# Shaping an antibody against a DUF2007 protein

The target is a DUF2007 domain-containing protein from Bacteroidota: MDLVTIRSFDSYIDANIILGRLQEEGIVCFLKDEYTATILSNAIGNIKLVVPENQAERAKELLQQFDGEQKLP

The starting antibody Fv, numbered sequentially along each chain, is our template: VH: QVQLQQSGPGLVKPSQTLSLTCAISGDSITKLGVWWNWIRQSPSRGLEWLGRIRYFLGWKNDYALSVKSRITINPDTSKNQFSLQLNSVTPEDTAVYYCARTSYNSEPGFDIWGQGTLVTVSS VL: DIQMTQSPSSLSASVGDRVTITCRASQTVYYNLAWYQQKPGKAPKLLIYAAELRASGVPSRFSGSGSGTDFTLTISSLQPEDFATYYCQQFNKGWTFGQGTKVEIK

In silico complex, binder last:
């Protein structure tokens, strides 16, 4: 079973909010930091949210649902 | 390399409070995506998760229902430690107590464990 | 509360044998399942996370499979150092462990 990236973040705070919401829905998910920079490096969209490939479609649907909630005025 | 070092007394009298401390090295108690857990193990009950703490926009605690009325887990950020207090203990609380890490930034599960502390509740 | 039931409670096997341990959840835990190895006097060691993924440093003879309610840990060729008790653990709702499976080497 492969892991697939369903979203990238440049902030661990934002990533942890989404991670927690997906976990509440039974999604196996965790964060991978592909760019383990030196102390001087900034986070630049390198935090990857990964899920098992057989949960990716459901996870993406949930993310779209969460995105719709954020756009309300 | 992350290590967890436990300390605390191994003998507690019934009705008193069990107190243990877990010192963290190689990681920060406030690291995002990381939870700090207490787990115990006894021959009669097996492995039993007791509770956890994390820092994310403030401190958050989760406790097992079986001990929720008696348990407290507190951080000490200045010492990079967290503690377990279990009130009103009985001999049924006799177990080996472990602290353990869960990191959603690596391999989810209890990936780092303390060495374990046998706590005996006896008169 | 999600109950985890392991089978068998214990087994004896010879070096080189294929060993299979099963774990059943009382309700779906999706892929939120881990397996641990514990040797006497030591803390458990994470073997498998997300039902099927090996933790770093775990030999390839260990594999996990399953989803939902039924899960399996397989040791493809048992080695003398694999004498231990194995636990499954769900982390979908709460954190509950199976009762353990003791593997004894003949």
């Amino acid at each position: 079973m492969d892991l697939v990236t369903i979203r990238s973040f440049d902030s661990y705070i934002d990533a942890n909010i989404i991670l927690g919401r997906l976990q509440e829905e039974g999604i196996v998910c965790f964060l991978k930091d592909e760019y383990t920079a030196t102390i001087l490096s900034n986070a630049i969209g390198n935090i990857k949210l990964v899920v098992p490939e057989n949960q990716a479609e459901r996870a993406k649907e949930l993310l779209q649902q969460f995105d719709g909630e954020q756009k309300l005025p | 390399q992350v290590q967890l070092q436990q300390s605390g007394p191994g003998l507690v009298k019934p009705s008193q409070t069990l107190s243990l401390t877990c010192a963290i090295s190689g990681d920060s108690i406030t690291k995002l995506g990381v939870w700090w857990n207490w787990i115990r193990q006894s021959p009669s009950r097996g492995l039993e998760w007791l509770g956890r703490i994390r820092y994310f926009l403030g401190w958050k605690n989760d406790y097992a229902l079986s001990v929720k009325s008696r348990i407290t887990i507190n951080p000490d950020t200045s010492k990079n430690q967290f503690s377990l207090q279990l009130n009103s203990v009985t001999p049924e609380d006799t177990a080996v107590y472990y602290c353990a890490r869960t990191s959603y930034n690596s391999e989810p599960g209890f990936d780092i464990w303390g060495q374990g502390t046998l706590v005996t509740v006896s008169s | 509360d999600i109950q985890m039931t392991q089978s068998p409670s214990s087994l004896s096997a010879s070096v080189g044998d294929r060993v299979t341990i099963t774990c059943r959840a009382s309700q779906t835990v999706y892929y939120n399942l881990a397996w641990y190895q514990q040797k006497p006097g030591k803390a458990p060691k994470l073997l498998i996370y997300a039902a099927e993924l090996r933790a770093s440093g775990v030999p390839s003879r260990f594999s996990g499979s399953g989803s939902g309610t039924d899960f399996t840990l397989t040791i493809s060729s048992l080695q003398p150092e694999d004498f231990a008790t194995y636990y499954c653990q769900q982390f979908n709702k709460g954190w509950t462990f199976g009762q353990g499976t003791k593997v004894e080497i003949k």

Every structure and binding effect here is computed rather than measured, however plausible it looks.

## The heavy-chain and light-chain loops

Does heavy-chain Leu32Val + light-chain Tyr30His + light-chain Leu53Tyr impair binding? Yes, predicted binding suffers. The swaps shorten a greasy side chain in CDR-H1, put a smaller, more polar ring in CDR-L1 and add an aromatic ring to CDR-L2. Neither template nor mutant can be placed reliably on the target, so no contact explains the loss.

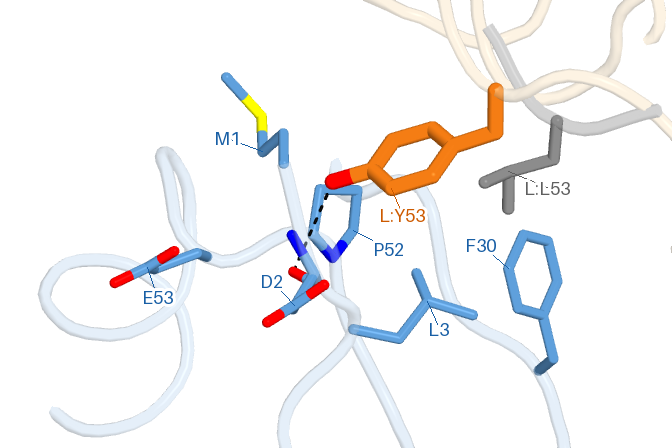
Light-chain Leu53Tyr, with the old side chain gray, the new one orange and target residues, including Met1, Leu3, Phe30 and Pro52, blue. Each close-up shows one of several predicted models, with close polar atoms joined by dashes; the text goes by what most predictions agree on, which may be fewer bonds.

If the template acquires light-chain Tyr30Ile + Tyr31Phe + Asn32Arg, which way does binding move? Downward, the prediction says. CDR-L1 gives up two hydroxyls and trades a compact amide for a long, positively charged side chain. With no dependable structure, the blame cannot be divided.

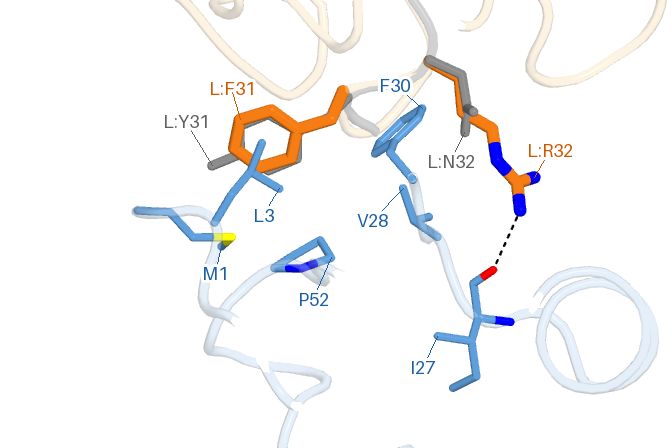
Light-chain Tyr31Phe + Asn32Arg near target Met1, Val28 and Phe30, with the old binder overlaid on the new pose.

Does heavy-chain Leu32Gly weaken or strengthen the association? It is predicted to weaken it. Glycine removes the side chain and frees the CDR-H1 backbone. Either could be costly, though the binding geometry is too uncertain to say which.

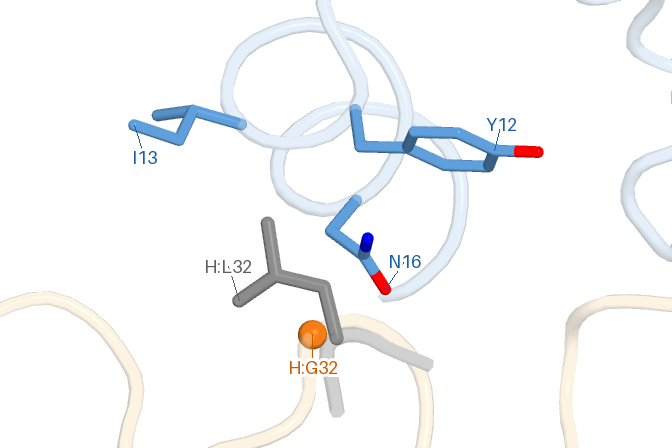
Heavy-chain Leu32Gly beside target Tyr12, Ile13 and Asn16.

Could light-chain Tyr49Gln cost the antibody some of its grip? Yes, the modelled grip loosens. This framework position borders CDR-L2, and glutamine replaces its broad aromatic face with a flexible polar chain. Lost packing surface is a reasonable guess, with no trustworthy pose to confirm it.

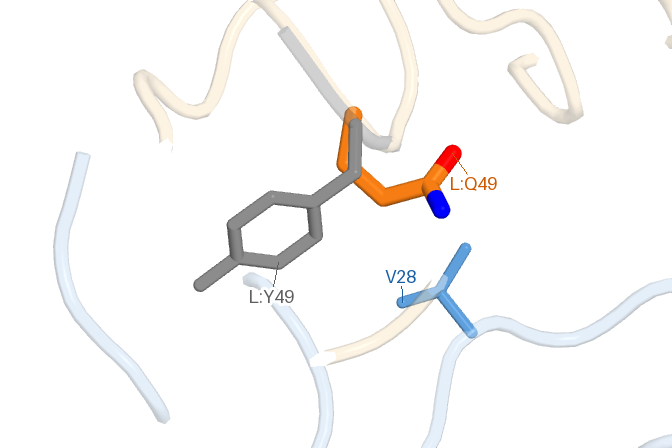
Light-chain Tyr49Gln and target Val28, with the old binder overlaid on the new pose.

True or false: heavy-chain Leu32Tyr + heavy-chain Phe56Thr + light-chain Leu53His would boost affinity? False; predicted affinity goes down. Hydrophobic side chains in CDR-H1, CDR-H2 and CDR-L2 all become more polar, which may make them harder to bury. Where they would meet the target remains unclear.

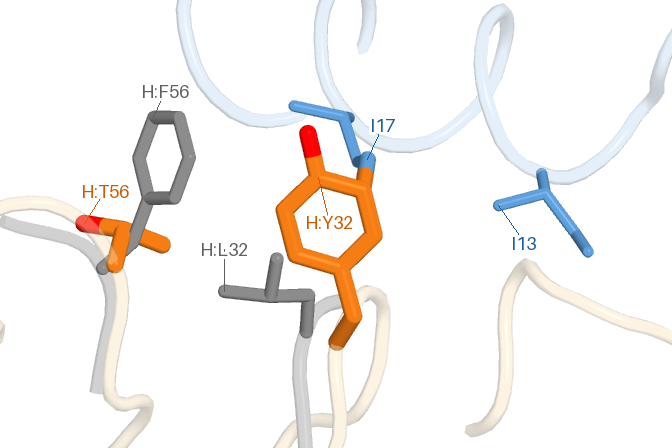
Heavy-chain Leu32Tyr + Phe56Thr near target Ile13 and Ile17, with the old binder overlaid on the new pose.

With heavy-chain Gly33Pro + heavy-chain Tyr104Trp + light-chain Leu53Met, would the complex be more or less stable? Less stable, as computed. Proline restricts the CDR-H1 backbone, tryptophan enlarges a CDR-H3 ring, and methionine brings a more flexible side chain to CDR-L2. The docking is unsettled, and any of them could be responsible.

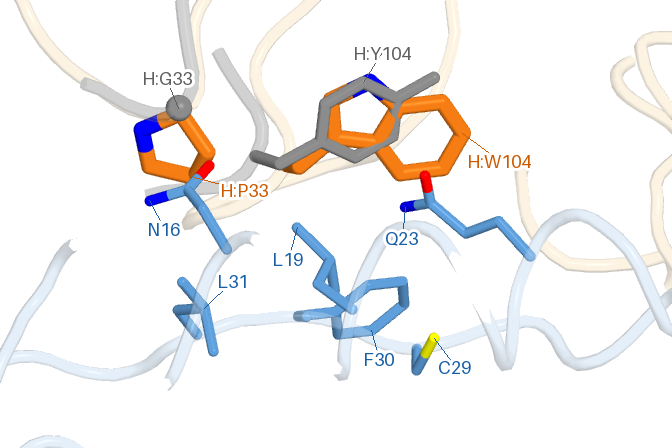
Heavy-chain Gly33Pro + Tyr104Trp with target Asn16, Leu19, Gln23 and Phe30.

Does heavy-chain Gly33Ala + Phe56Leu + Tyr104Ile impair binding? Yes, binding is expected to fall. CDR-H1 gains a methyl group, while CDR-H2 and CDR-H3 each exchange a ring for a branched aliphatic chain. There are no reliable contacts to help separate these effects.

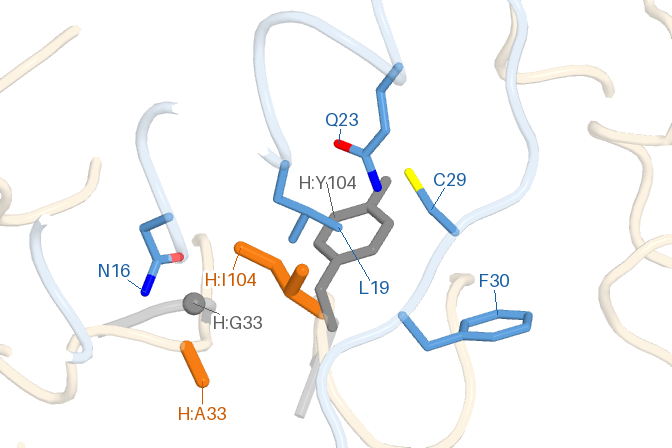
Heavy-chain Gly33Ala + Tyr104Ile with target Asn16, Leu19, Gln23 and Phe30.

Suppose the template takes heavy-chain Phe56Ser: where does binding go? Most likely down, by the prediction. A large hydrophobic ring in CDR-H2 becomes a small polar group. That suggests the position needs some nonpolar bulk, although the structure is again uncertain.

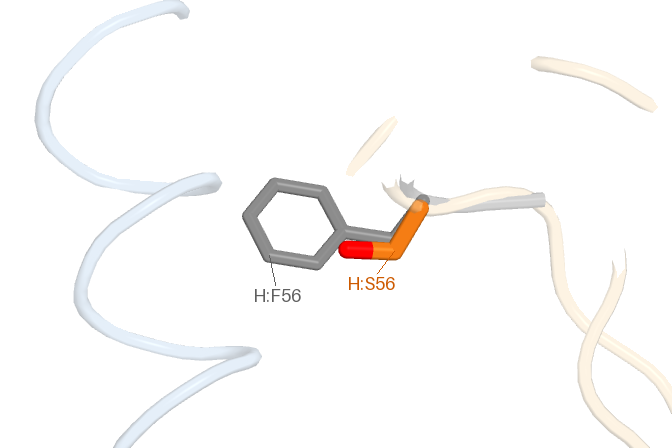
Heavy-chain Phe56Ser, with the old binder overlaid on the new pose and no target residue near enough to draw.

Does heavy-chain Leu32Ile + Gly33Glu + Tyr104Leu weaken or strengthen the association? It weakens the modelled association. CDR-H1 gains a beta-branched residue and a negative charge, and CDR-H3 loses a ring. No clear pose emerges, but every mutant so far that replaces heavy-chain Gly33 and Tyr104 does worse. Because the two always change together, neither can be singled out.

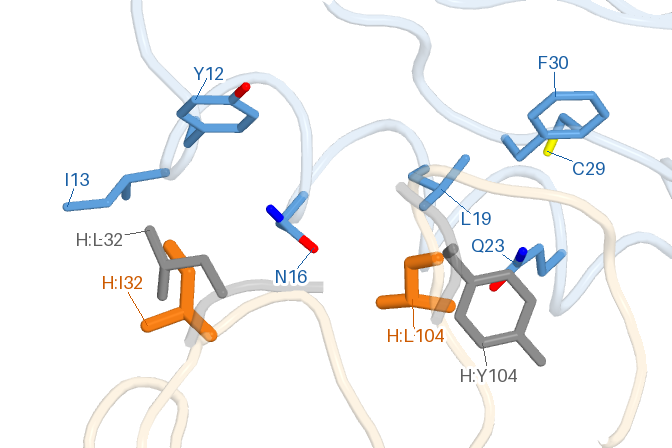
Heavy-chain Leu32Ile + Tyr104Leu with target Tyr12, Ile13, Leu19 and Phe30.

Could heavy-chain Leu32Trp loosen the antibody's hold? Yes, the predicted hold slackens. Both glycine and tryptophan now fare worse than leucine here, which hints that this CDR-H1 site prefers a medium-sized side chain. The placement is too doubtful to show why, and the template is still the starting antibody.

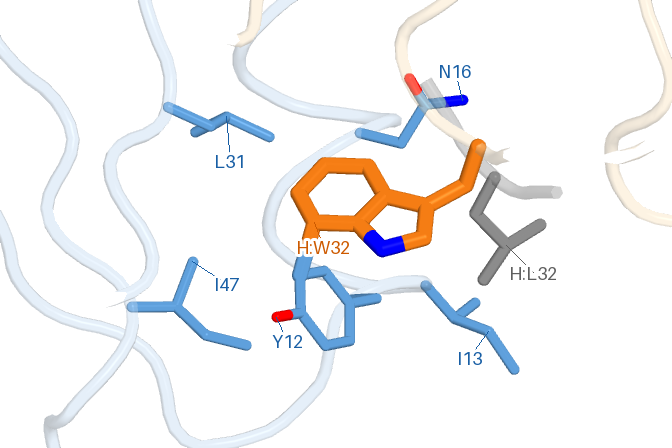
Heavy-chain Leu32Trp among target Tyr12, Ile13, Asn16, Leu31 and Ile47.

## CDR-H2, CDR-L3 and the target's helix

True or false: heavy-chain Lys60Asn + light-chain Asn92Leu would raise affinity? True, predicted affinity goes up, and the antibody now takes a well-defined position on the target. In CDR-L3, light-chain Leu92 only grazes target Gln23 and Gly26. In CDR-H2, heavy-chain Asn60 makes no lasting contact.

Such sparse contacts do not explain the gain. Removing a positive charge or changing a loop's shape might help, but neither swap is tested alone. Both join the template.

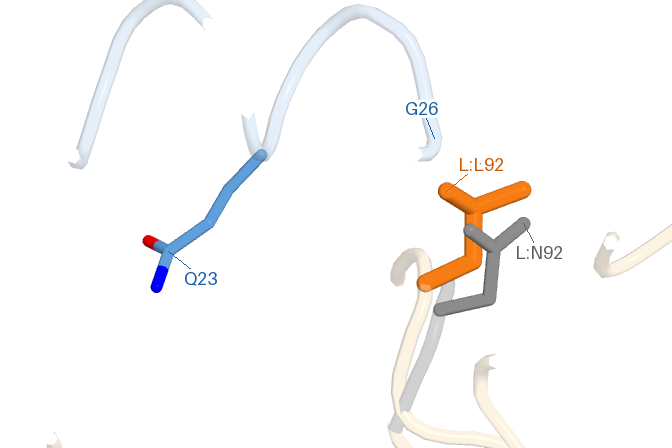
Light-chain Asn92Leu beside target Gln23 and Gly26.

If heavy-chain Phe56Leu goes in, is the complex more or less stable? Far more stable, according to the prediction. The phenylalanine lies against Ile13, Asn16 and Ile17 on a target helix. Leucine keeps Ile13 and Asn16 but lets go of Ile17, while light-chain Tyr31 picks up packing against target Met1.

A smaller side chain that is still hydrophobic may let the whole antibody seat better. The same swap appeared in an earlier losing mutant, but on a different template and alongside heavy-chain Gly33Ala + Tyr104Ile. Here it stands alone, and it is carried forward.

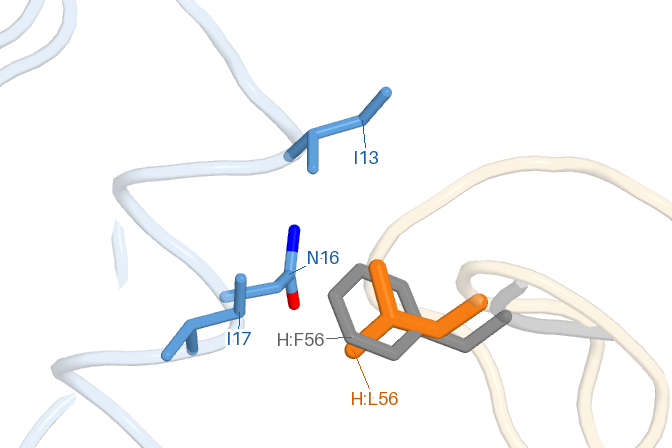
Heavy-chain Phe56Leu against target Ile13, Asn16 and Ile17.

## In and around CDR-H3 and CDR-L2

Does heavy-chain Glu107Leu impair binding? Yes, predicted binding drops sharply. Neither side chain at this CDR-H3 position keeps a steady contact with the target, and light-chain Ala50 and Phe91 actually gain packing against target Val28. The contacts therefore leave the loss unexplained. Perhaps the loop benefits from a negative charge in this template.

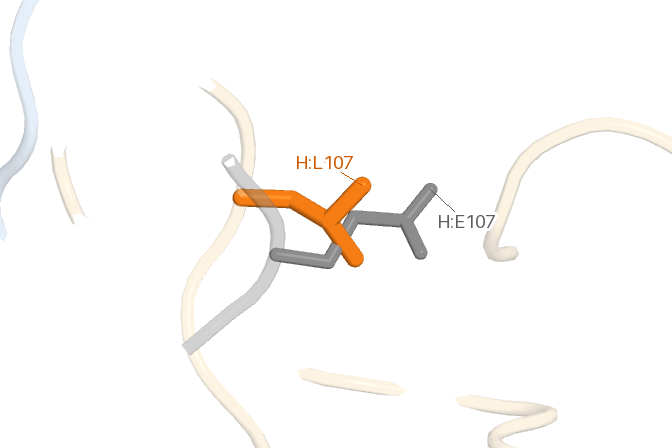
Heavy-chain Glu107Leu, with no target residue near enough to draw.

If the template acquires heavy-chain Glu107Leu + light-chain Ala55Gln, which way does binding move? Steeply downward, as modelled. Neither position engages the target consistently, before or after. The heavy-chain swap causes a large loss by itself, and a longer, polar side chain in CDR-L2 does not rescue it.

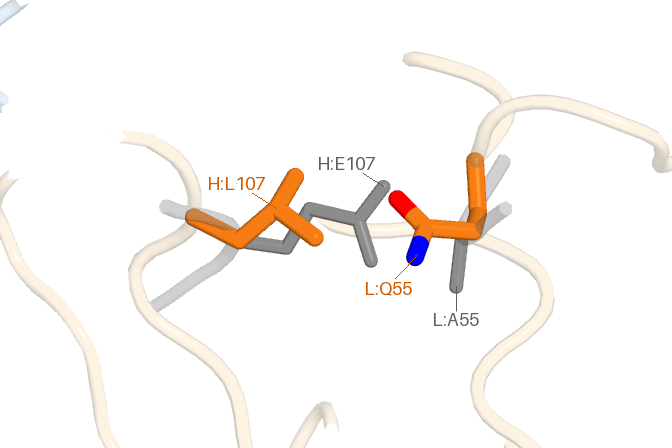
Heavy-chain Glu107Leu + light-chain Ala55Gln, with no target residue within drawing range.

Does light-chain Val29Ile + Arg54Leu weaken or strengthen the association? Neither; predicted binding is about the same. One swap adds a carbon in CDR-L1 and the other removes a positive charge from CDR-L2. Old and new residues alike lack persistent target contacts, which fits the flat result. The template stays as it is.

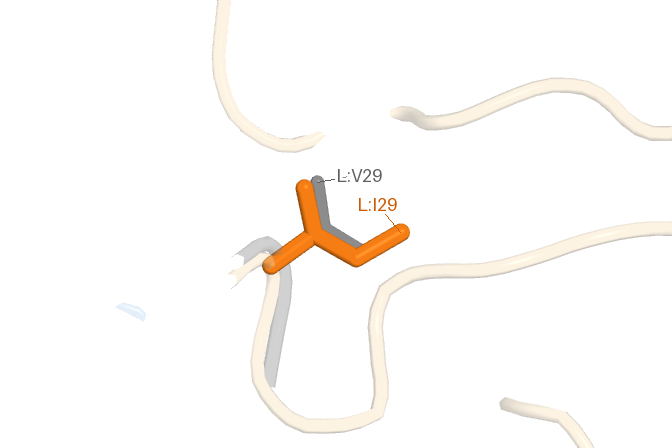
Light-chain Val29Ile, with no target residue close enough to show.

Could light-chain Ala50Ser + Glu52Gln cost some grip? Yes, the computed grip loosens. In CDR-L2, Ala50 only brushes target Met1 and Val28, whereas serine packs against Val28 and hydrogen-bonds to target Gln55. Light-chain position 52 rests on target Met1 either way.

The neighbors change too. Light-chain Phe91 gains target Val28, and light-chain Leu53 trades target Leu3 for Pro52. Light-chain Tyr31, however, loses both its packing on target Met1 and its hydrogen bond to target Asn54. The new contacts may be worth less than those they displace, and neither swap is kept.

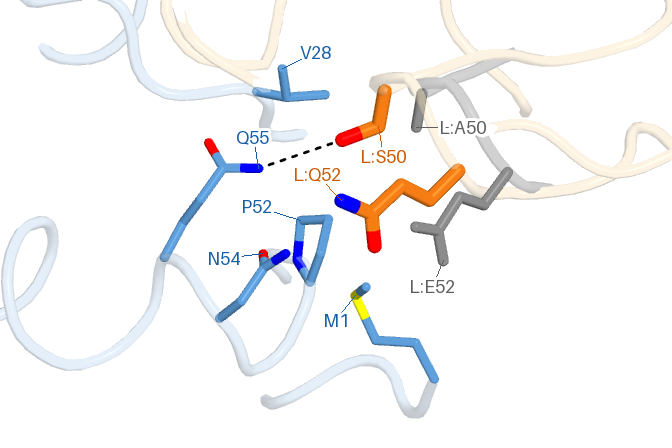
Light-chain Ala50Ser + Glu52Gln with target Met1, Val28, Pro52, Asn54 and Gln55.

True or false: heavy-chain Ser103Asp + Ser106Val + Phe110Leu would boost affinity? True, expected affinity rises. Of these CDR-H3 positions, 103 and 110 make no steady target contact before or after, and Val106 skims target Phe30 and Leu31 just as serine does. The one addition is light-chain Phe91 settling against target Val28.

That contact also appears in losing mutants, so it is unlikely to be the whole explanation. The swaps may instead adjust the loop's shape or its fit against the light chain. No single one can take the credit, and all three enter the template.

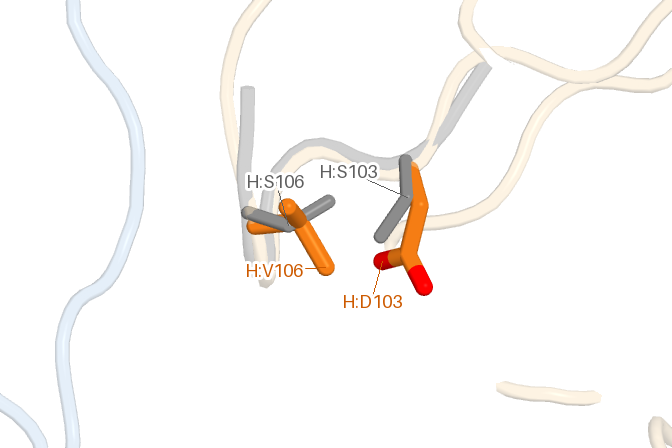
Heavy-chain Ser103Asp + Ser106Val, with no target residue near enough to draw.

If heavy-chain Glu107Leu goes into this template, is the complex more or less stable? About equally stable, the prediction says. Glutamate and leucine each make only glancing contact with target Phe30, which does not explain why a once costly swap is now tolerated. Heavy-chain Asp103 might supply the loop's negative charge, or the altered loop might hold position 107 differently. With nothing gained, the template keeps Glu107.

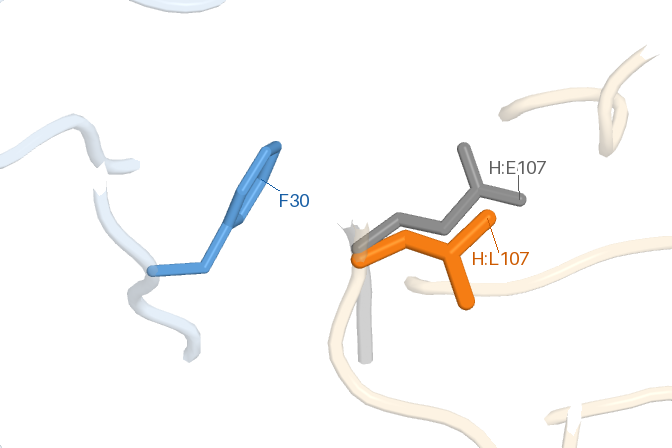
Heavy-chain Glu107Leu beside target Phe30.

## The whole interface

The best design carries heavy-chain Phe56Leu + Lys60Asn + Ser103Asp + Ser106Val + Phe110Leu and light-chain Asn92Leu. It is predicted to bind far better than the starting antibody, with a confidently modelled interface.

Its sequence is: VH: QVQLQQSGPGLVKPSQTLSLTCAISGDSITKLGVWWNWIRQSPSRGLEWLGRIRYLLGWNNDYALSVKSRITINPDTSKNQFSLQLNSVTPEDTAVYYCARTDYNVEPGLDIWGQGTLVTVSS VL: DIQMTQSPSSLSASVGDRVTITCRASQTVYYNLAWYQQKPGKAPKLLIYAAELRASGVPSRFSGSGSGTDFTLTISSLQPEDFATYYCQQFLKGWTFGQGTKVEIK

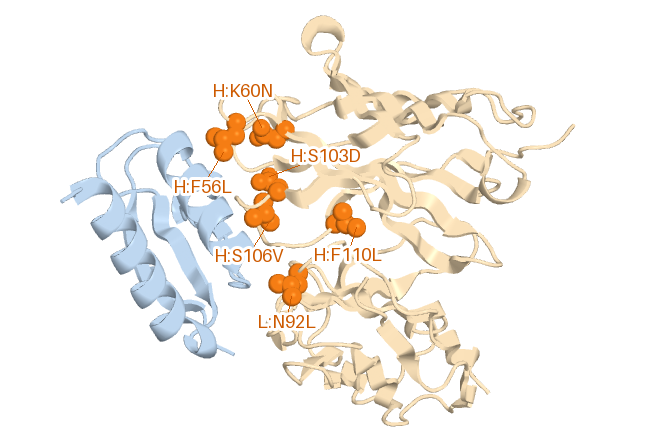
The final complex, with the target pale blue, the antibody pale orange and side chains that differ from the start as orange spheres.

Along the target's helix, the predictions favor medium-sized hydrophobic side chains. Heavy-chain Leu32, Leu56 and Leu57 gather around target Ile13, with Leu32 also reaching target Tyr12 and Leu56 reaching target Asn16. The backbone of heavy-chain Gly33 hydrogen-bonds to that same asparagine. Leucine at heavy-chain 56 is the one improvement traced to a single swap.

Around target Phe30, the modelled interface uses rings: heavy-chain Tyr104, heavy-chain Pro108 and light-chain Tyr49. Tyr104 also lies against target Leu19 and Gln23 and forms a backbone-to-backbone hydrogen bond with target Leu31.

The light chain mixes close packing with neutral hydrogen-bonding groups. Its Asn32, Ala50 and Phe91 surround target Val28, and its Leu53 covers target Met1 and Leu3. Light-chain Tyr30 rests on target Gly26, whose backbone hydrogen-bonds to light-chain Asn32. Light-chain Tyr31 packs against target Asn54 and Gln55 and hydrogen-bonds to the former.

The predictions argue against glycine or tryptophan at heavy-chain 32, serine at heavy-chain 56 and glutamine at light-chain 49, though all were tried only on the starting antibody. More tentatively, they favor keeping heavy-chain Gly33 and Tyr104, preserving the hydrogen bond from light-chain Tyr31, and retaining an acidic residue at heavy-chain 103 or 107. Even CDR-H3 residues with little target contact can shift predicted binding a long way, so a swap there needs a fresh look whenever its neighbors change.